Client: Which surface of the target does this antibody Fv cover?

Consultant: Mainly a helical stretch and a neighbouring strand of an antibiotic biosynthesis monooxygenase from Sphingomonadales. All structures and outcomes here are computed, not measured.

Client: The target is: MLIVAGRIETARELVDELFTELRAGIEDSLREDGCRFYSFGMEDRDLGHILTLQIWRDEAALAAHLARPELGAIVGKWQDRFVVHTRLYDAANERMVGEWRDPAHERLIRESRP

The starting Fv is: VH: QVQLQQPGAELVKPGASVKLSCKASGYNLMFLILNWVKQRPGQGLEWIGNIAFVIRYKHYNEKFKNKATLTVDTSSSTAYMQLSSLTSDDSAVYYCANLNYYFDYWGQGTLVTVSA VL: DIVMTQAAPSVPVTPGESVSISCRSSKSVYDDKYGNQAYWFLQRPGQSPQLLIYRASDRYSGVPDRFSGSGSGTAFTLRISRVEAEDVGVYYCLQTLEYPYTFGAGTKLELK

This is the structural model for those sequences.
Amino acid sequence: MLIVAGRIETARELVDELFTELRAGIEDSLREDGCRFYSFGMEDRDLGHILTLQIWRDEAALAAHLARPELGAIVGKWQDRFVVHTRLYDAANERMVGEWRDPAHERLIRESRP
Amino acid sequence: QVQLQQPGAELVKPGASVKLSCKASGYNLMFLILNWVKQRPGQGLEWIGNIAFVIRYKHYNEKFKNKATLTVDTSSSTAYMQLSSLTSDDSAVYYCANLNYYFDYWGQGTLVTVSA
Amino acid sequence: DIVMTQAAPSVPVTPGESVSISCRSSKSVYDDKYGNQAYWFLQRPGQSPQLLIYRASDRYSGVPDRFSGSGSGTAFTLRISRVEAEDVGVYYCLQTLEYPYTFGAGTKLELK
């Protein structure tokens, strides 16, 4: 199992555009064979910092993802306008940690959505 | 600036091995998939294989799987192709290239000459 | 393996004329999600190949509009209008639908 985790950095005035483009690929990436988790989060808009976390079954799945034309389009467009500080980890022995469900908390979260 | 840097020439003897280098600069290595291409003098282009740089995942053209070995050194941003058991049929220019729709770049090629 | 066939090994041309170069694949190179996985490259004398066309018809950044690609599935054409002296070289098609990636044998564009 592979974990990709880190930060993507760009200029403050560009970060919302980059974030929108990265998030547009999430749903399709989650449908890829071997993608177990794939997300981007805004860490600090004023610094232009975006976090990524991805979990891949194996190297073959991640290699297929890296070869996708949509990823190539983003890399080609942004290559001279972002810096990527990500790390790749081999991981094993996945265990459930901290899963807890409370109907009142689930209702509160659902009701806070626009 | 994005560049793929290759040495210009290698002169080698039959039966030996040679290790060709391709140094990437100006790339984010996480996204780099590096392809190797052979061109014999006066002839066409032939795809040898590729390697995803950081994860080191490889594909080989079956024709070359016993001839070529692809590796990378991420600390030096350099990909390598080792050619083994050299014969005169291995005399060619060897290119490295990323073959990306939106960002295509080729090395200048290394001329390998296999001569007694 | 997908075979890419360029039937013409060379095409003579006079500067200012238009020319077409053909490529056929032994199997469709069309992907339902990504379109035609076909490229055109130019290799000028003494130089590395350079990308002209991707997805059979999309012009690579910086390539002049006198280069155009057409076709789908198994048949592809590169058209060069108003040929210039610097267009001389060998033109290759490439498919990337499946491994191994395969090039056509090349078509040499020669000045008359």

Consultant: Numbering runs sequentially along each chain. H: and L: mark the binder's heavy and light chains; unprefixed residues are the target's.

Client: H:Y101, in CDR-H3, rests on P69. Is H:Y101→M a downgrade from the start?

Consultant: No, a predicted lateral move, so the start remains the running best. Methionine also covers P69, suggesting the ring is dispensable.

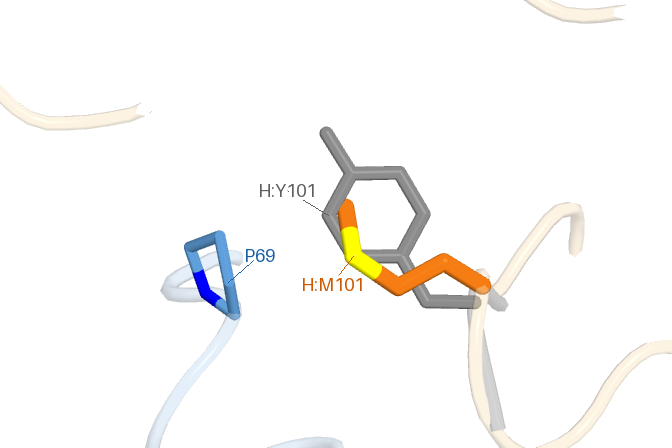
H:Y101→M beside P69, with the old side chain gray, the new orange and target residues blue. Here and below, any dashes link polar atoms that lie close in one sampled model; the text follows the consensus of the predictions, so the two can differ.

Client: H:M30 touches V4, H:N100 grazes G72, H:Y102 covers G72 and A73, and L:Y34 hydrogen-bonds to R68 while lying along R68–E70. Which binds more tightly, H:M30→Q + H:N100→H + H:Y102→N + L:Y34→W or the running best?

Consultant: The candidate, by prediction, and it becomes the running best. Glutamine hydrogen-bonds to V84's backbone, histidine settles against G72, asparagine keeps A73, and tryptophan keeps P69 and E70. No single edit can take the credit.

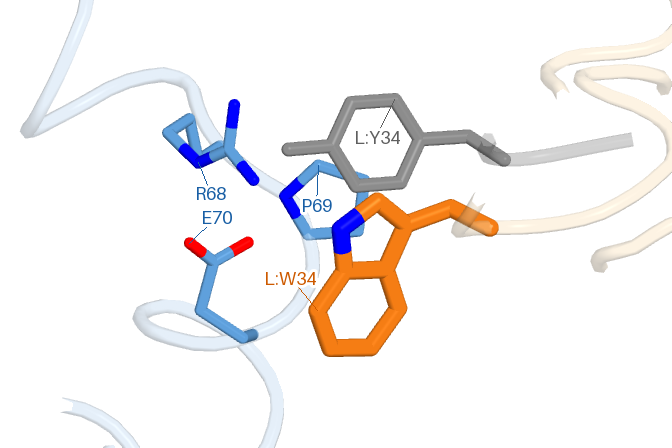
L:Y34→W beside R68, P69 and E70.

Client: Is H:Q30→M + H:F31→M + H:H100→N + L:W34→H a gain or a loss? It replaces three of those newcomers, plus the phenylalanine contacting L71, V75, F82 and V84.

Consultant: A large predicted loss. No reliable bound arrangement emerges, so contacts cannot explain it.

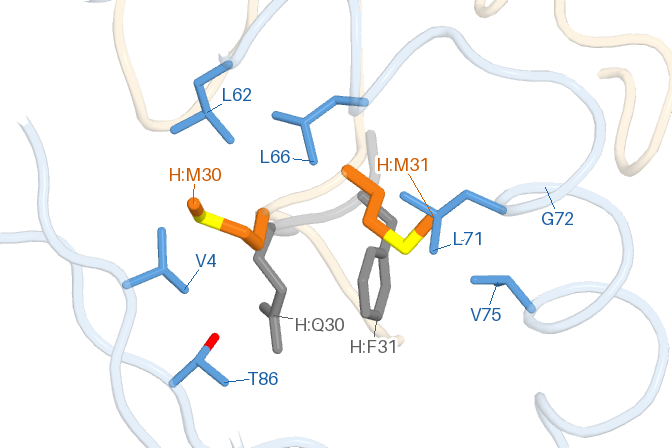
H:F31→M + H:Q30→M near L66, L71, V75 and T86.

Client: H:I55 meets E59, L62, A63 and L88; H:F103 meets V75, G76 and Q79. Is H:I55→L + H:F103→M a downgrade?

Consultant: Yes, a steep one in the model. Leucine trades E59 and L88 for L66, and methionine misses Q79. Both remain hydrophobic, so shape probably matters.

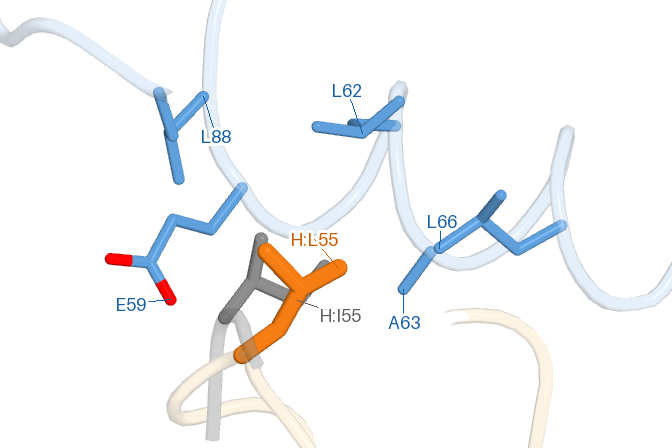
H:I55→L among E59, L62, A63, L66 and L88.

Client: H:Y57, in CDR-H2, lies across E59, A60 and A63. Compare H:Y57→W with the running best: which binds more tightly?

Consultant: The running best is predicted to. Tryptophan touches the same residues, leaving the drop unexplained by contacts.

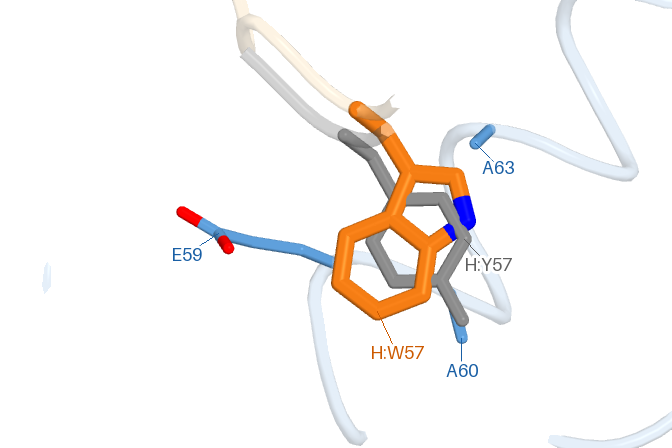
H:Y57→W against E59, A60 and A63.

Client: H:D104, in CDR-H3, has no lasting target contact. Is H:D104→V a gain or a loss?

Consultant: A large computed gain, carried forward. Valine makes no steady contact either, but H:V2 now meets Q79, and H:N28 reaches F82 and hydrogen-bonds to V84's backbone. The effect seems indirect, perhaps through how the loop sits without the charge.

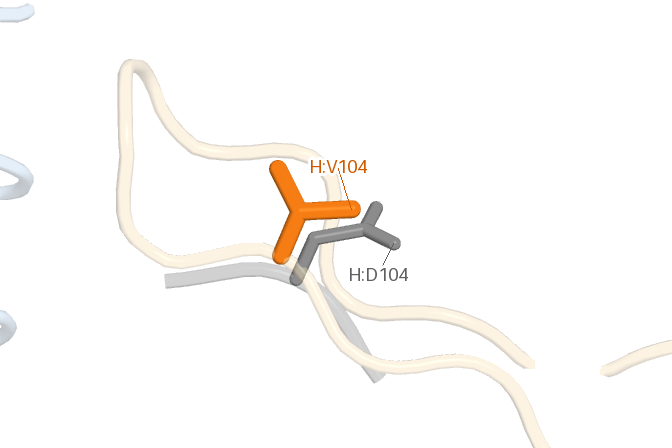
H:D104→V, with no target residue near enough to draw.

Client: Is H:N28→M + H:Y57→K a downgrade? It replaces that asparagine on F82 and V84, and the tyrosine on E59, A60 and A63.

Consultant: Yes, a severe predicted downgrade. The Fv cannot be placed confidently, so the cause stays open.

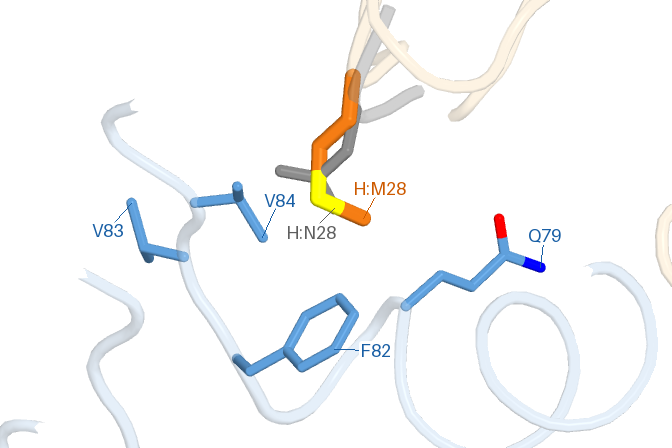
H:N28→M near Q79, F82, V83 and V84.

Client: In CDR-H1, H:N28 and H:F31 share F82 and V84. Which binds more tightly, H:N28→E + H:F31→M or the running best?

Consultant: The running best, as modelled. Glutamate keeps the backbone bond and adds V83, while methionine loses V84. Either the new charge or the missing ring could be responsible.

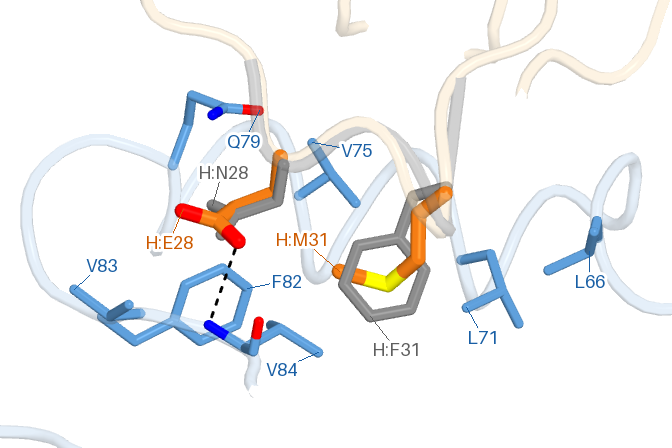
H:F31→M + H:N28→E near L71, V75, F82 and V84.

Client: H:Y57 spans E59, A60 and A63, and L:K33 forms a salt bridge with D28. Is H:Y57→V + L:K33→H a gain or a loss?

Consultant: A heavy predicted loss. Valine falls short of A60, and histidine replaces the salt bridge with a hydrogen bond. Reduced coverage and weaker charge pairing may both contribute.

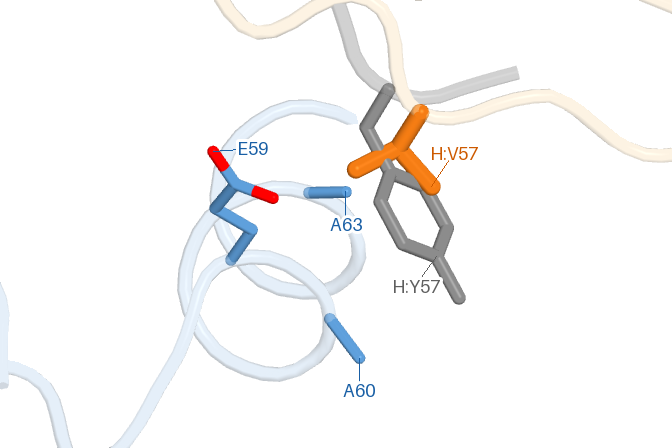
H:Y57→V beside E59, A60 and A63.

Client: H:F103 sits against V75, G76 and Q79. Is H:F103→W a downgrade?

Consultant: No, essentially level in the model, so phenylalanine stays. Tryptophan adds G72 and a hydrogen bond to Q79, but H:V2 and H:G26 lose Q79, possibly cancelling the benefit.

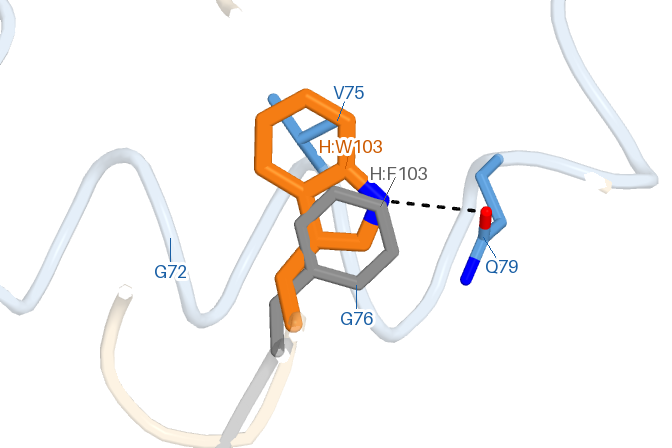
H:F103→W against G72, V75, G76 and Q79.

Client: H:Y101 now covers P69, G72 and A73, and H:Y57 still covers E59, A60 and A63. Which binds more tightly, H:Y57→D + H:Y101→D or the running best?

Consultant: The running best, by a wide predicted margin. H:D101 keeps its neighbours, but H:D57 retains only A63. Repulsion from E59, or placing charge on nonpolar surface, could explain it.

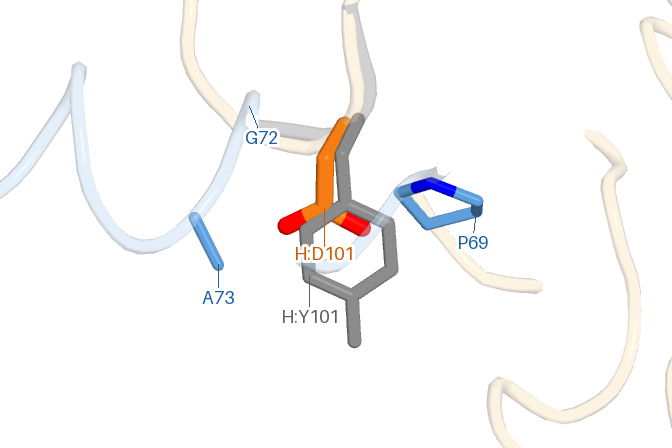
H:Y101→D beside P69, G72 and A73.

Client: H:H100 hydrogen-bonds to the backbone of L66, A67, R68 and G72, and leans on L71. Is H:H100→N a gain or a loss?

Consultant: A predicted loss. Asparagine keeps only the L66 bond and contact with G72. Histidine's larger polar ring probably spans this backbone better.

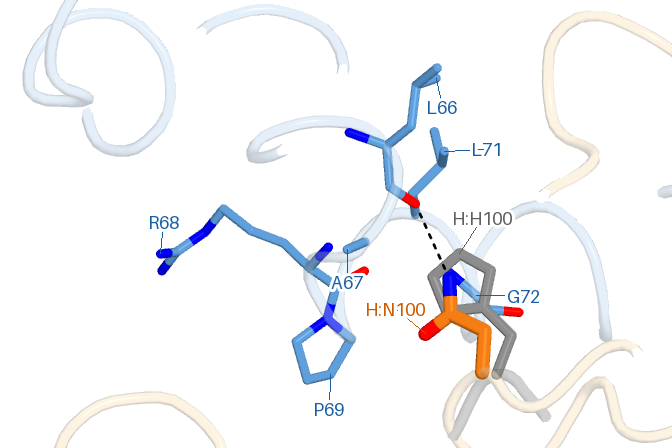
H:H100→N among L66, A67, R68, L71 and G72.

Client: Is H:G26→Y + H:N28→Y + H:Y57→R + H:F103→L a downgrade? The glycine's backbone bonds to Q79; the others touch F82, E59 and Q79 respectively, among other residues.

Consultant: Yes, a large computed downgrade. H:Y28 bonds to the backbone of D80 and F82 instead of V84, H:Y26 loses the Q79 bond, arginine leaves E59, and leucine keeps only V75. The losses apparently outweigh the additions.

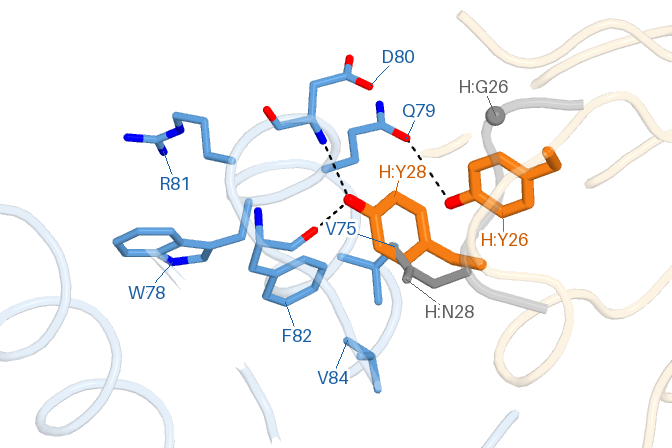
H:N28→Y + H:G26→Y near Q79, D80, F82 and V84.

Client: H:N28 and H:Q30 bond to V84's backbone, H:F31 sits by L71 and V75, and H:I55 meets L62, A63 and L88. Which binds more tightly, H:N28→W + H:Q30→Y + H:F31→R + H:I55→L or the running best?

Consultant: The running best is predicted to, by far. The candidate's placement is uncertain, though arginine in a hydrophobic patch is a plausible liability.

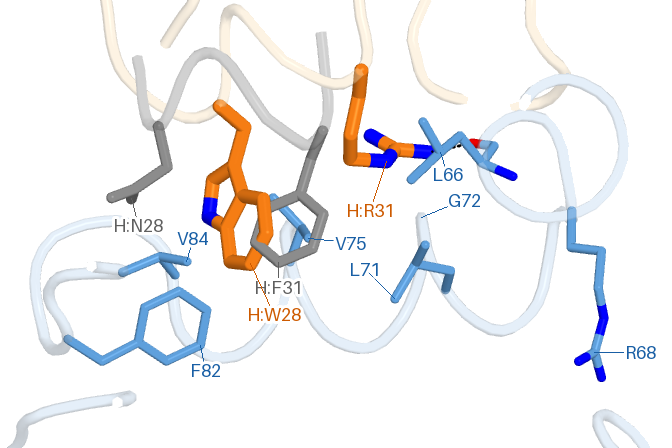
H:F31→R + H:N28→W near L71, V75, F82 and V84.

Client: H:I55 and H:Y57 share A63, L:W34 covers P69, E70 and A73, and L:Q37 brushes P69. Is H:I55→E + H:Y57→R + L:W34→Q + L:Q37→N a gain or a loss?

Consultant: A major predicted loss, with no trustworthy complex to inspect. Making several packing side chains polar or charged may be the cause.

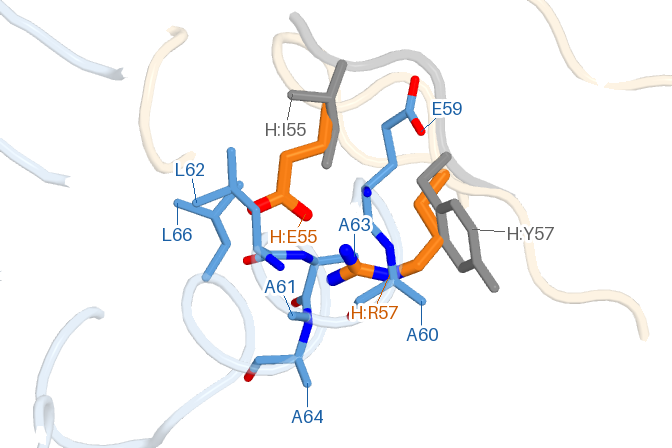
H:I55→E + H:Y57→R laid onto the earlier design's pose, near E59, A60, L62 and A63.

Client: H:Y27 skims Q79, while H:N28 touches F82 and bonds to V84's backbone. Is H:Y27→F + H:N28→I a downgrade?

Consultant: No, a predicted sideways step, and it is not adopted. Phenylalanine still skims Q79. Isoleucine lies against Q79, F82 and V84, perhaps offsetting the V84 bonds lost here and at H:Q30.

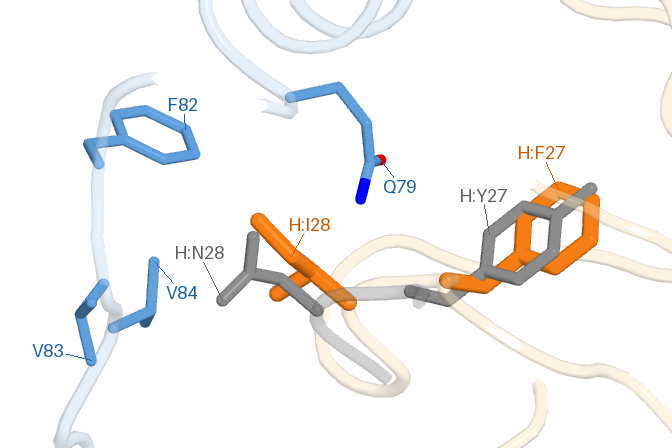
H:N28→I + H:Y27→F near Q79, F82, V83 and V84.

Client: H:R56 has no persistent contact, and H:Y101 covers P69, G72 and A73. Which binds more tightly, H:R56→G + H:Y101→M or the running best?

Consultant: The candidate is expected to, and both edits are kept. Glycine makes no steady contact and methionine keeps the same partners, while H:Y27 and H:N28 gain hydrogen bonds to Q79. Methionine alone was neutral earlier, hinting at glycine's effect on its loop, but that was a different background.

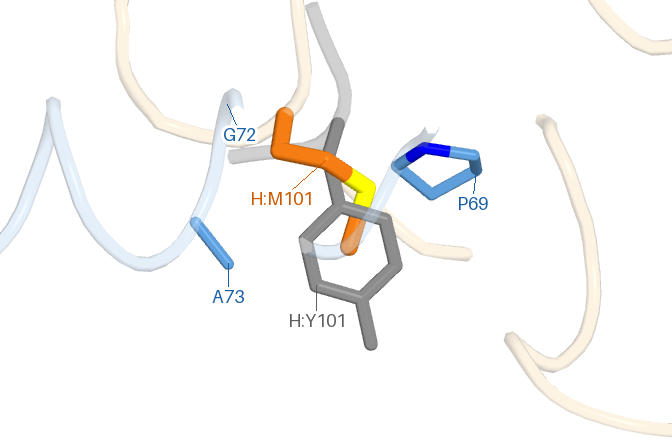
H:Y101→M beside P69, G72 and A73.

Client: Which design is best overall?

Consultant: That one, predicted to be far better than the start, with a confidently modelled interface. It carries H:M30→Q + H:R56→G + H:N100→H + H:Y101→M + H:Y102→N + H:D104→V + L:Y34→W.

Its sequence is: VH: QVQLQQPGAELVKPGASVKLSCKASGYNLQFLILNWVKQRPGQGLEWIGNIAFVIGYKHYNEKFKNKATLTVDTSSSTAYMQLSSLTSDDSAVYYCANLHMNFVYWGQGTLVTVSA VL: DIVMTQAAPSVPVTPGESVSISCRSSKSVYDDKWGNQAYWFLQRPGQSPQLLIYRASDRYSGVPDRFSGSGSGTAFTLRISRVEAEDVGVYYCLQTLEYPYTFGAGTKLELK

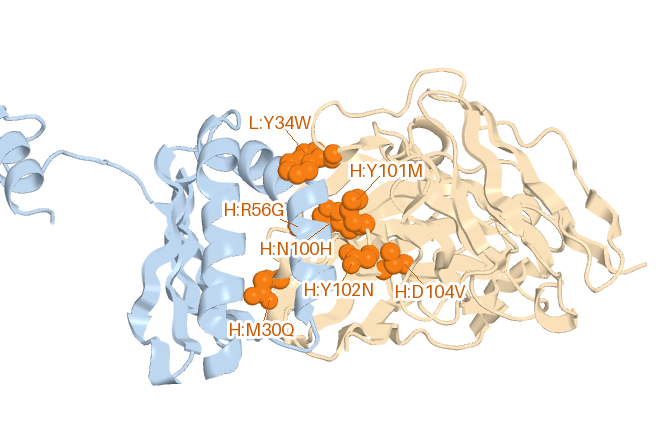
The final complex, target pale blue and binder pale orange, with side chains that differ from the start as orange spheres.

Client: What does this target want from a binder?

Consultant: The predictions favor hydrophobic packing combined with hydrogen bonds to exposed backbone. For bonding, they favor H:H100 along A67–G72 and amides at H:N28 and H:Q30 near V84, although isoleucine at H:28 appears tolerable.

For packing, they favor aromatic H:F31 and H:F103 around V75, branched H:I55 on L62, and H:Y57 across E59, A60 and A63. Tyrosine or methionine suits H:101, which shares P69 with L:W34, and positive L:K33 pairs with D28. Away from direct contact, they prefer valine to aspartate at H:104, and possibly glycine to arginine at H:56.

They discourage charging the packing positions or reverting H:H100 to asparagine. Every candidate replacing H:F31, H:I55 or H:Y57 fares worse, though only H:Y57→W isolates one of those positions.